Designing a nanobody against a SnoaL-like protein

The binder covers a patch of helices, strands and loops on a SnoaL-like domain-containing protein from Alphaproteobacteria. Nonpolar side chains lie there among polar and charged ones.

Target sequence: MSTPNSATISAFIHAQVQAWNQRDKKAFLAAYRKIAPGKLTIEYVGRSAPADGWAVLEQMWENTNAIVDIEEVLLSVNGSEAACHNINHMPSRDLKIHTVELYAFDGDDVNVRYFINNN

Starting nanobody: EVQLVESGGGLVQPGGSLRLSCAASGRTSSIFSMGWFRQAPGKGRELVASIMVVYGIPYYPDSVEGRFTISRDNAKRMVYLQMNSLRAEDTAVYYCAAATRGDAEESYDYWGQGTQVTVSS

Structure prediction before any mutation:
């Protein structure tokens, strides 16, 4: 499978956020399965080592899906890479947590790096 | 499975300070929040501080009124409770606990064995 084009990358980013906000775990994971049929790697930069992205997505869902809504602020897609700024809203705590998320697409493989702004 | 081991309890004079430590091991990547709870004899267990591990955001109930600080080590496997201006009513067994699904008090499923803190003249 070839590296996805910018339209496919953009559609993936929006679809996985939509699925998250709709509490649709199947659609959320399916969006990732479609874009990353090979290896998925996810890292919380400065907080974790790169790890099996499927295990990370499961933990992310279990930990926070019920209490977090995601607002897309900015998406930039250039070639085989995407950078986005999201706000994770946690209404139960009256918190807004800003993230910058870097996606690298290489054929069937996807690498995701999350930068969490807690300043 | 997550294992939690507390340390740093002891006897301290009123107005004194004490630092509790909690070492986490096992499946620590599943932990969303770590907290410190305390239980005095004949009383229920109460939260005194928590921290959302990935986000690094602390929470404190009003009962500790700025006297306690929760923090974590750069190693991300240690959580600390700095307790200042200790009072007799702070005497309790202090437990480290971990939650994997949100950070509501009922979500804490993993508990240490506890460490005694006694504030007495």

Numbering is sequential along each chain, with no antibody scheme applied. All structures here are computer predictions, and every outcome is calculated from their interfaces rather than measured.

Initially, the binder's CDR1 and CDR3 loops meet the helix bearing target E62, N63 and T64, and CDR3 also reaches target R93. CDR2 lies against target Y44, M90, L95, I97 and I116. Each design mutates the incumbent, the best binder so far, and is compared with it.

Design 1. A99E+A104E+E106V, all in CDR3, improves the modelled interface and becomes the incumbent. None of the original residues holds a lasting contact. Now E99 forms a salt bridge with target R93, V106 rests against that arginine, and E104 grazes target I67 and S92. Binder D103 loses its own salt bridge to R93 and Y59 its contact there, while M52 gains R93 and L95, and F32 gains target M90. Surrounding the arginine with charge and nonpolar contact plausibly helps, but no mutation can be credited alone.

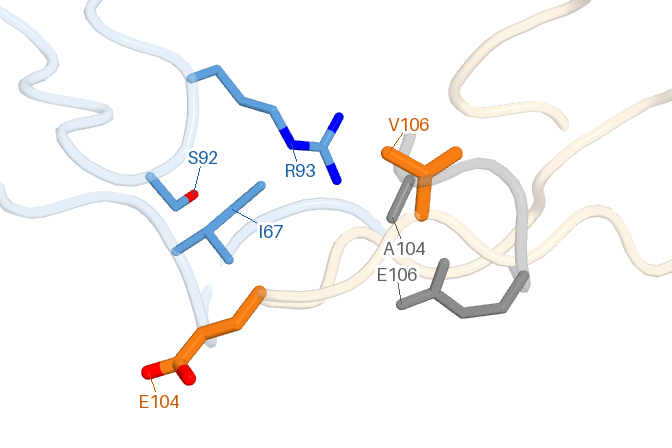
A104E and E106V beside target I67, S92 and R93, with old side chains gray, new ones orange and target residues blue. Throughout, dashed lines are the polar contacts of just the one model drawn; the text goes by what most predictions agree on, which may be fewer bonds.

Design 2. V54M, in CDR2, leaves predicted binding essentially unchanged, so the incumbent stays. Methionine keeps valine's contact with target Y44, but the backbone hydrogen bond to target R47 disappears, as does the one from binder Y55 to target N118. A flexible nonpolar chain appears tolerable here.

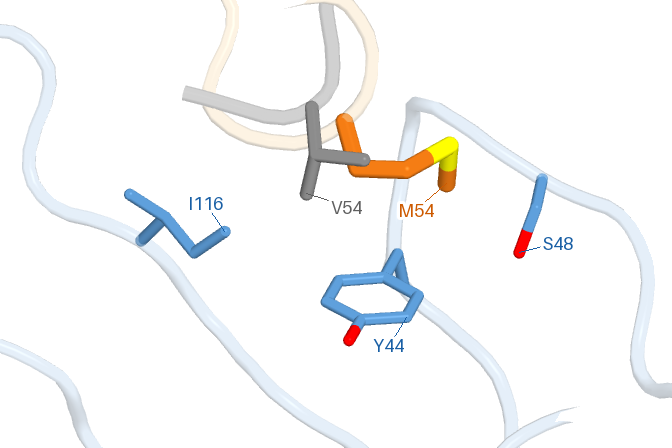
V54M with target Y44, S48 and I116.

Design 3. S29N+Y55H+G56L is far inferior by the score. In the incumbent, S29 in CDR1 brushes target Q59 and N63, and G56 in CDR2 brushes target R47 and N118. Y55 makes backbone hydrogen bonds to R47 and N118 and lies against target M90, I97 and I116. The variant cannot be placed reliably. A smaller, more polar histidine may suit that nonpolar cluster poorly, though any of the mutations could be responsible.

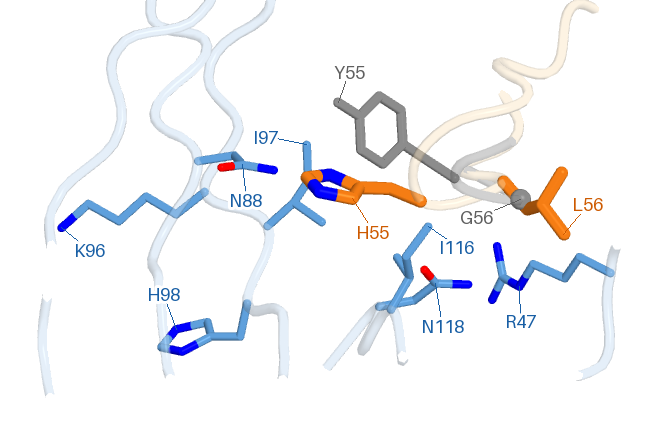
Y55H and G56L with target R47, I97, I116 and N118.

Design 4. D103E, in CDR3, is predicted to stabilize the complex and is carried forward. Aspartate and glutamate both make a backbone hydrogen bond with target R93, so the contacts do not explain the gain. Perhaps the longer side chain places its negative charge more comfortably near the arginine.

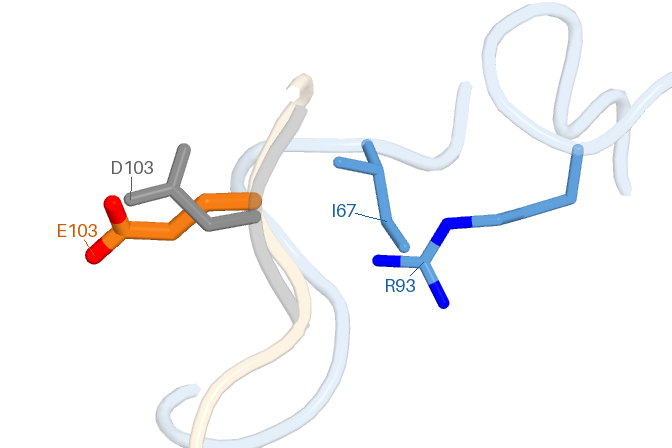
D103E with target I67 and R93.

Design 5. With F32H, in CDR1, the modelled interface deteriorates sharply. Phenylalanine sits against target N63, T64, I67 and M90; histidine trades this packing for a hydrogen bond to the N63 backbone. Binder Y55 gains contact and a hydrogen bond with target N88, but binder S30 and T100 lose their backbone hydrogen bonds to N63. The new polar contacts seem poor compensation for a well-seated nonpolar ring.

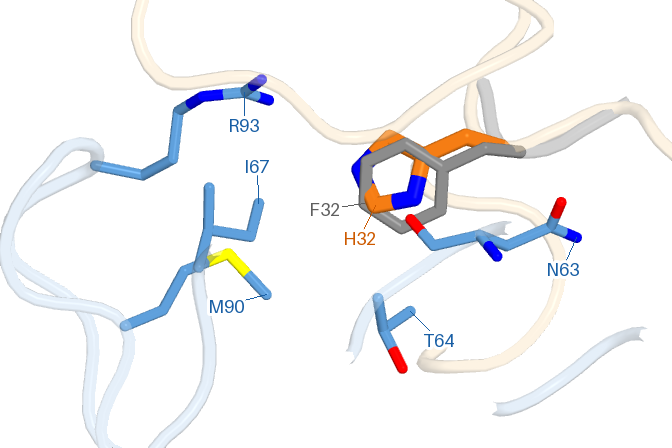
F32H among target N63, T64, I67 and M90.

Design 6. F32Y has a strongly negative predicted effect. Tyrosine retains target N63, T64 and I67 but loses M90, and the bonds from binder S30 and T100 to N63 vanish again. The only chemical addition is a hydroxyl, which suggests little room for extra bulk or polarity at the ring's tip.

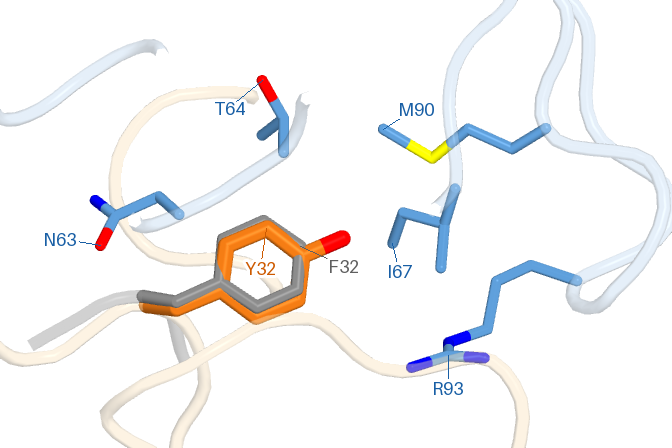
F32Y among target N63, T64, I67 and M90.

Design 7. I57P, in CDR2, greatly reduces predicted binding. Isoleucine lies against target L95 and I97, whereas proline meets target Y44 and V56 because the nanobody docks differently. Proline restricts the backbone and has less reach, and either property could unseat the loop from its nonpolar partners.

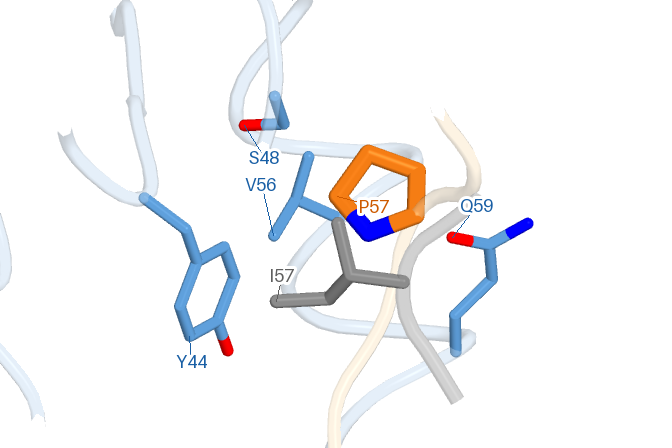
I57P with target Y44, S48, V56 and Q59.

Design 8. V54P+Y55W+E103R is predicted to destabilize the complex severely. Proline gives up valine's contacts with target Y44 and R47 and only skims target T64. Tryptophan keeps tyrosine's packing against target T64, M90, I97 and I116 but lacks its backbone hydrogen bond to R47. Arginine at 103 loses the hold on target R93, possibly through charge repulsion. The binder shifts, its I57 leaves target L95, and its S30 and T100 release target N63. The causes cannot be separated.

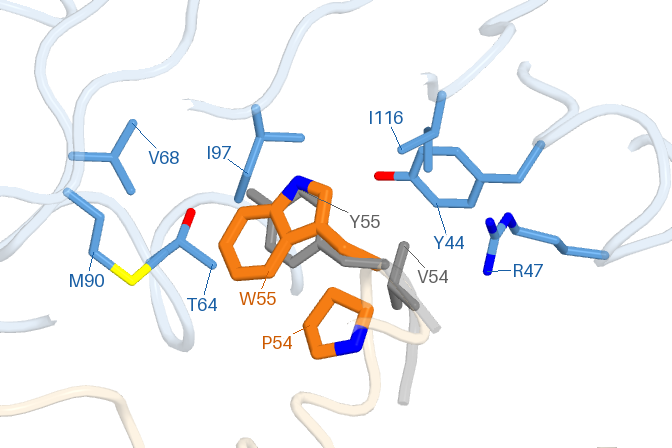
V54P and Y55W with target Y44, R47, T64, M90, I97 and I116.

Design 9. V54Q is inferior by the score. Glutamine still touches target Y44 and even hydrogen-bonds to it, but the backbone bond to target R47 goes, along with those from binder S30 and T100 to target N63. Since methionine is tolerated, polarity is a likelier problem than length.

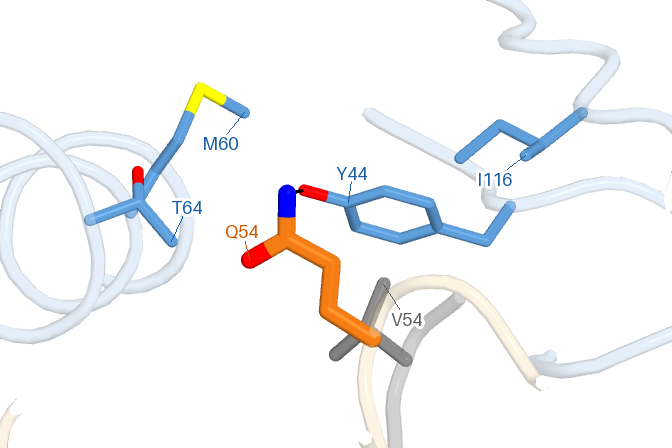
V54Q with target Y44, M60, T64 and I116.

Design 10. For Y55F+G56L+V106A, the predicted effect is strongly negative. The nanobody adopts another orientation, in which F55 keeps the contacts with target T64, M90, I97 and I116 but lacks the backbone bond to target R47. L56 meets target N63, where glycine only skirted R47 and N118, and A106 no longer reaches target R93. Replacing glycine may strain CDR2, but that mutation is not isolated.

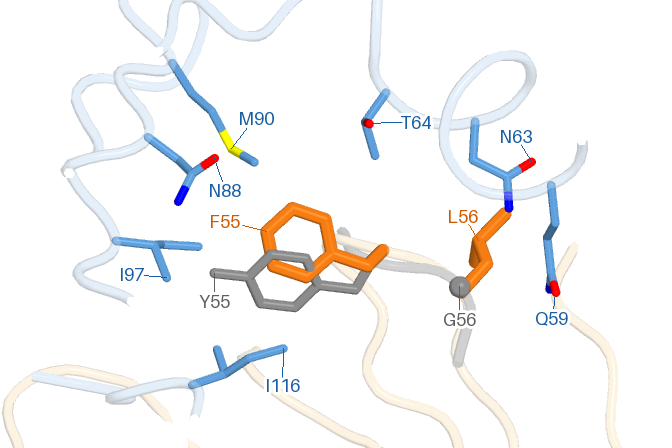
Y55F and G56L with target N63, T64, M90, I97 and I116.

Design 11. F32W makes the modelled interface deteriorate markedly. Tryptophan touches the same target residues as phenylalanine, N63, T64, I67 and M90, and binder E104 even gains a backbone hydrogen bond to target R93. These contacts leave the loss unexplained, although the larger ring may be crowded.

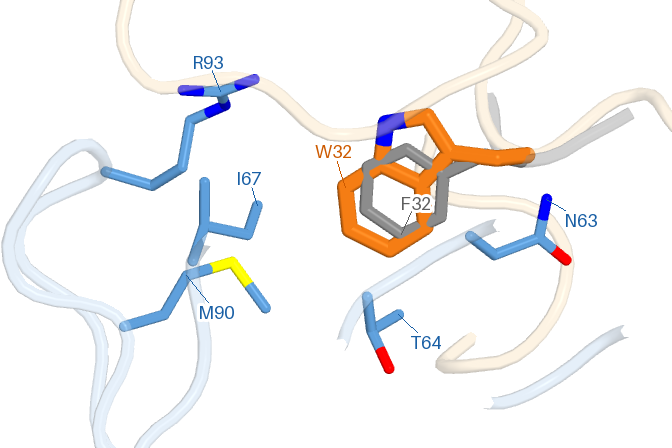
F32W among target N63, T64, I67, M90 and R93.

Design 12. With F32V, predicted binding is much reduced. Valine reaches target N63 but not T64, I67 or M90, and binder S30, T100 and G102 all lose their backbone hydrogen bonds to N63. Being nonpolar is apparently not enough. Taken together, the substitutions suggest that phenylalanine's particular size and shape help seat CDR1 and CDR3 against the helix.

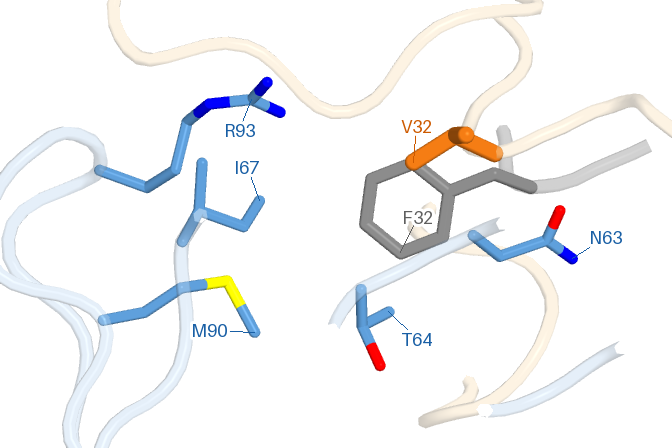
F32V among target N63, T64, I67 and M90.

Design 13. Y55K is far inferior by the score. Tyrosine contacts target T64, M90, I97 and I116 and makes a backbone hydrogen bond to target R47; with lysine, no trustworthy binding arrangement emerges. This mutation stands alone, so it implicates position 55 directly. Replacing a broad ring with a positive charge, amid nonpolar residues and near an arginine, is probably costly.

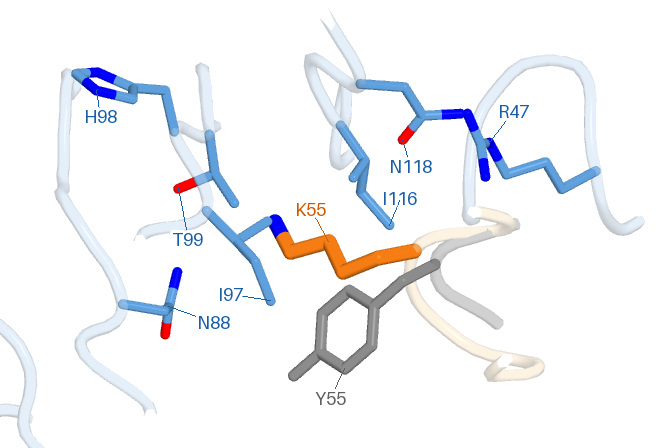
Y55K with target R47, N88, I97 and I116.

Design 14. G102Y, in CDR3, is predicted to destabilize the complex greatly. Glycine's backbone hydrogen-bonds to the backbone of target N63, while tyrosine ends up against target N118 and N119 with the binder differently placed. So close an approach of main chains likely leaves no space for a ring.

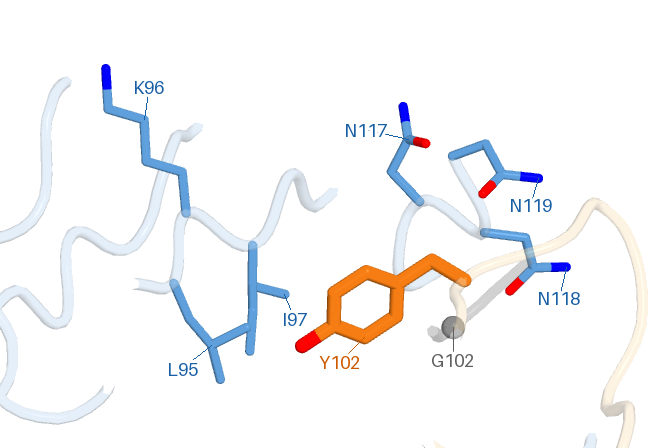
G102Y with target I97, N118 and N119.

Design 15. S29H has an essentially neutral predicted effect and is not kept. Serine brushes target Q59, and histidine lightly touches Q59 and N63. This CDR1 position seems peripheral enough to accept a larger side chain without benefiting from it.

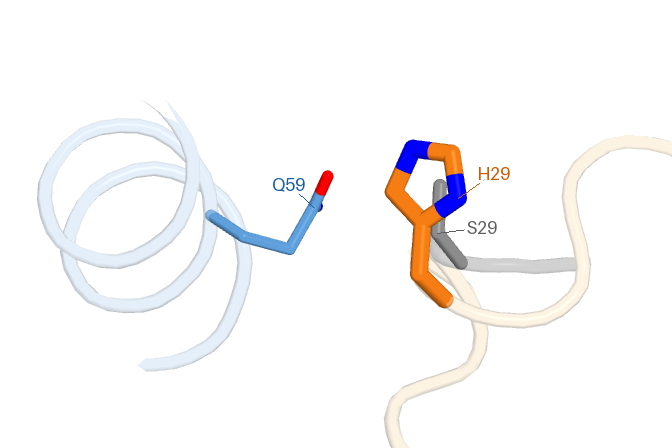
S29H beside target Q59.

Design 16. V54I improves predicted binding and gives the new incumbent. Isoleucine preserves both the packing against target Y44 and the backbone hydrogen bond to target R47, so no new contact accounts for the gain. Unlike methionine and glutamine, it shares valine's branching next to the backbone, which may maintain the loop's shape while the extra carbon fills space.

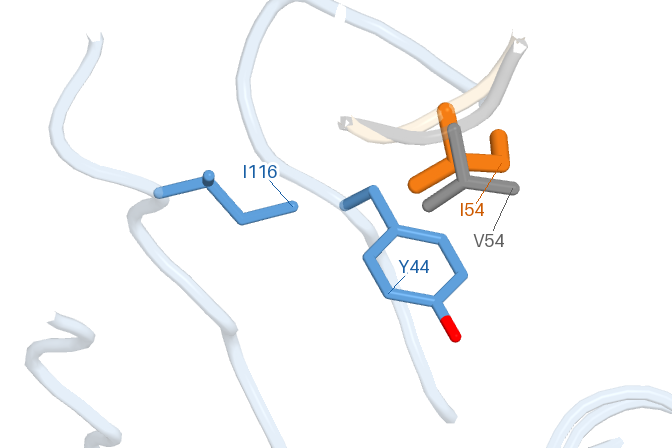
V54I with target Y44 and I116.

Design 17. Under S30I+Y55F+G102F, the modelled interface deteriorates drastically. The incumbent's S30 and G102 make backbone hydrogen bonds to target N63, while Y55 bonds to target R47 and lies against M90, I97 and I116. The variant's placement is too uncertain to assign contacts. Design 14 makes the ring at 102 a suspect, but the other mutations may contribute.

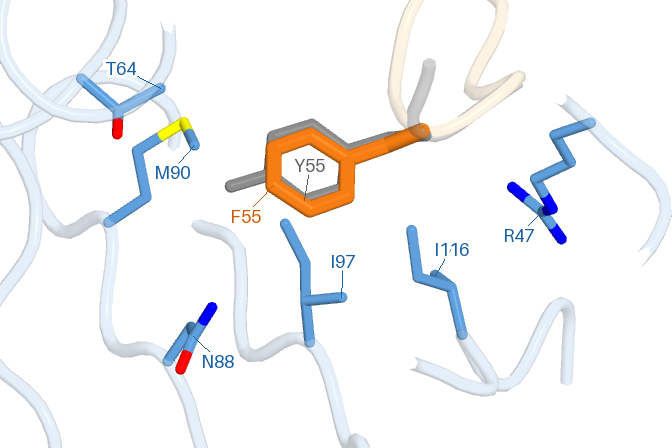
Y55F with target R47, M90, I97 and I116.

Design 18. M52L, in CDR2, leaves predicted binding about the same, and methionine is retained. Methionine touches target M90, R93 and L95, whereas leucine touches only M90. The additional contacts seem to add little.

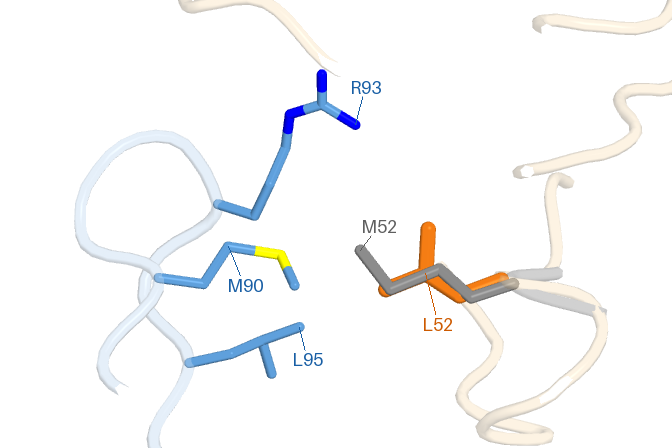
M52L with target M90, R93 and L95.

The best binder overall is design 16, carrying V54I+A99E+D103E+A104E+E106V. It is far superior to the start by the score, and its interface is predicted with confidence.

Final nanobody: EVQLVESGGGLVQPGGSLRLSCAASGRTSSIFSMGWFRQAPGKGRELVASIMVIYGIPYYPDSVEGRFTISRDNAKRMVYLQMNSLRAEDTAVYYCAAETRGEEEVSYDYWGQGTQVTVSS

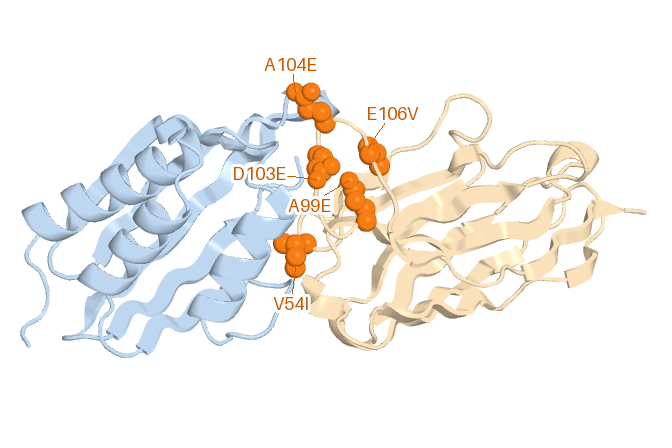
The final complex, with the target pale blue, the binder pale orange and side chains that differ from the start as orange spheres.

Against this target, the predictions favor closely fitted nonpolar and aromatic side chains at the center. Binder position 32 calls for phenylalanine against target N63, T64, I67 and M90, and 55 for tyrosine against M90, I97 and I116, although its aromatic alternatives were tried only in combinations. Isoleucine suits both 54, beside target Y44, and 57, beside target L95 and I97. Position 52 accepts methionine or leucine, and 29 serine or histidine.

Around that center, the predictions favor preserving the backbone hydrogen bonds from binder S30, T100 and G102 to target N63. They also favor an acidic CDR3 near target R93, with glutamate at 103 and the jointly introduced E99, E104 and V106. They disfavor smaller, larger or more polar replacements at 32, glutamine at 54, lysine at 55, proline at 57 and a bulky ring at 102.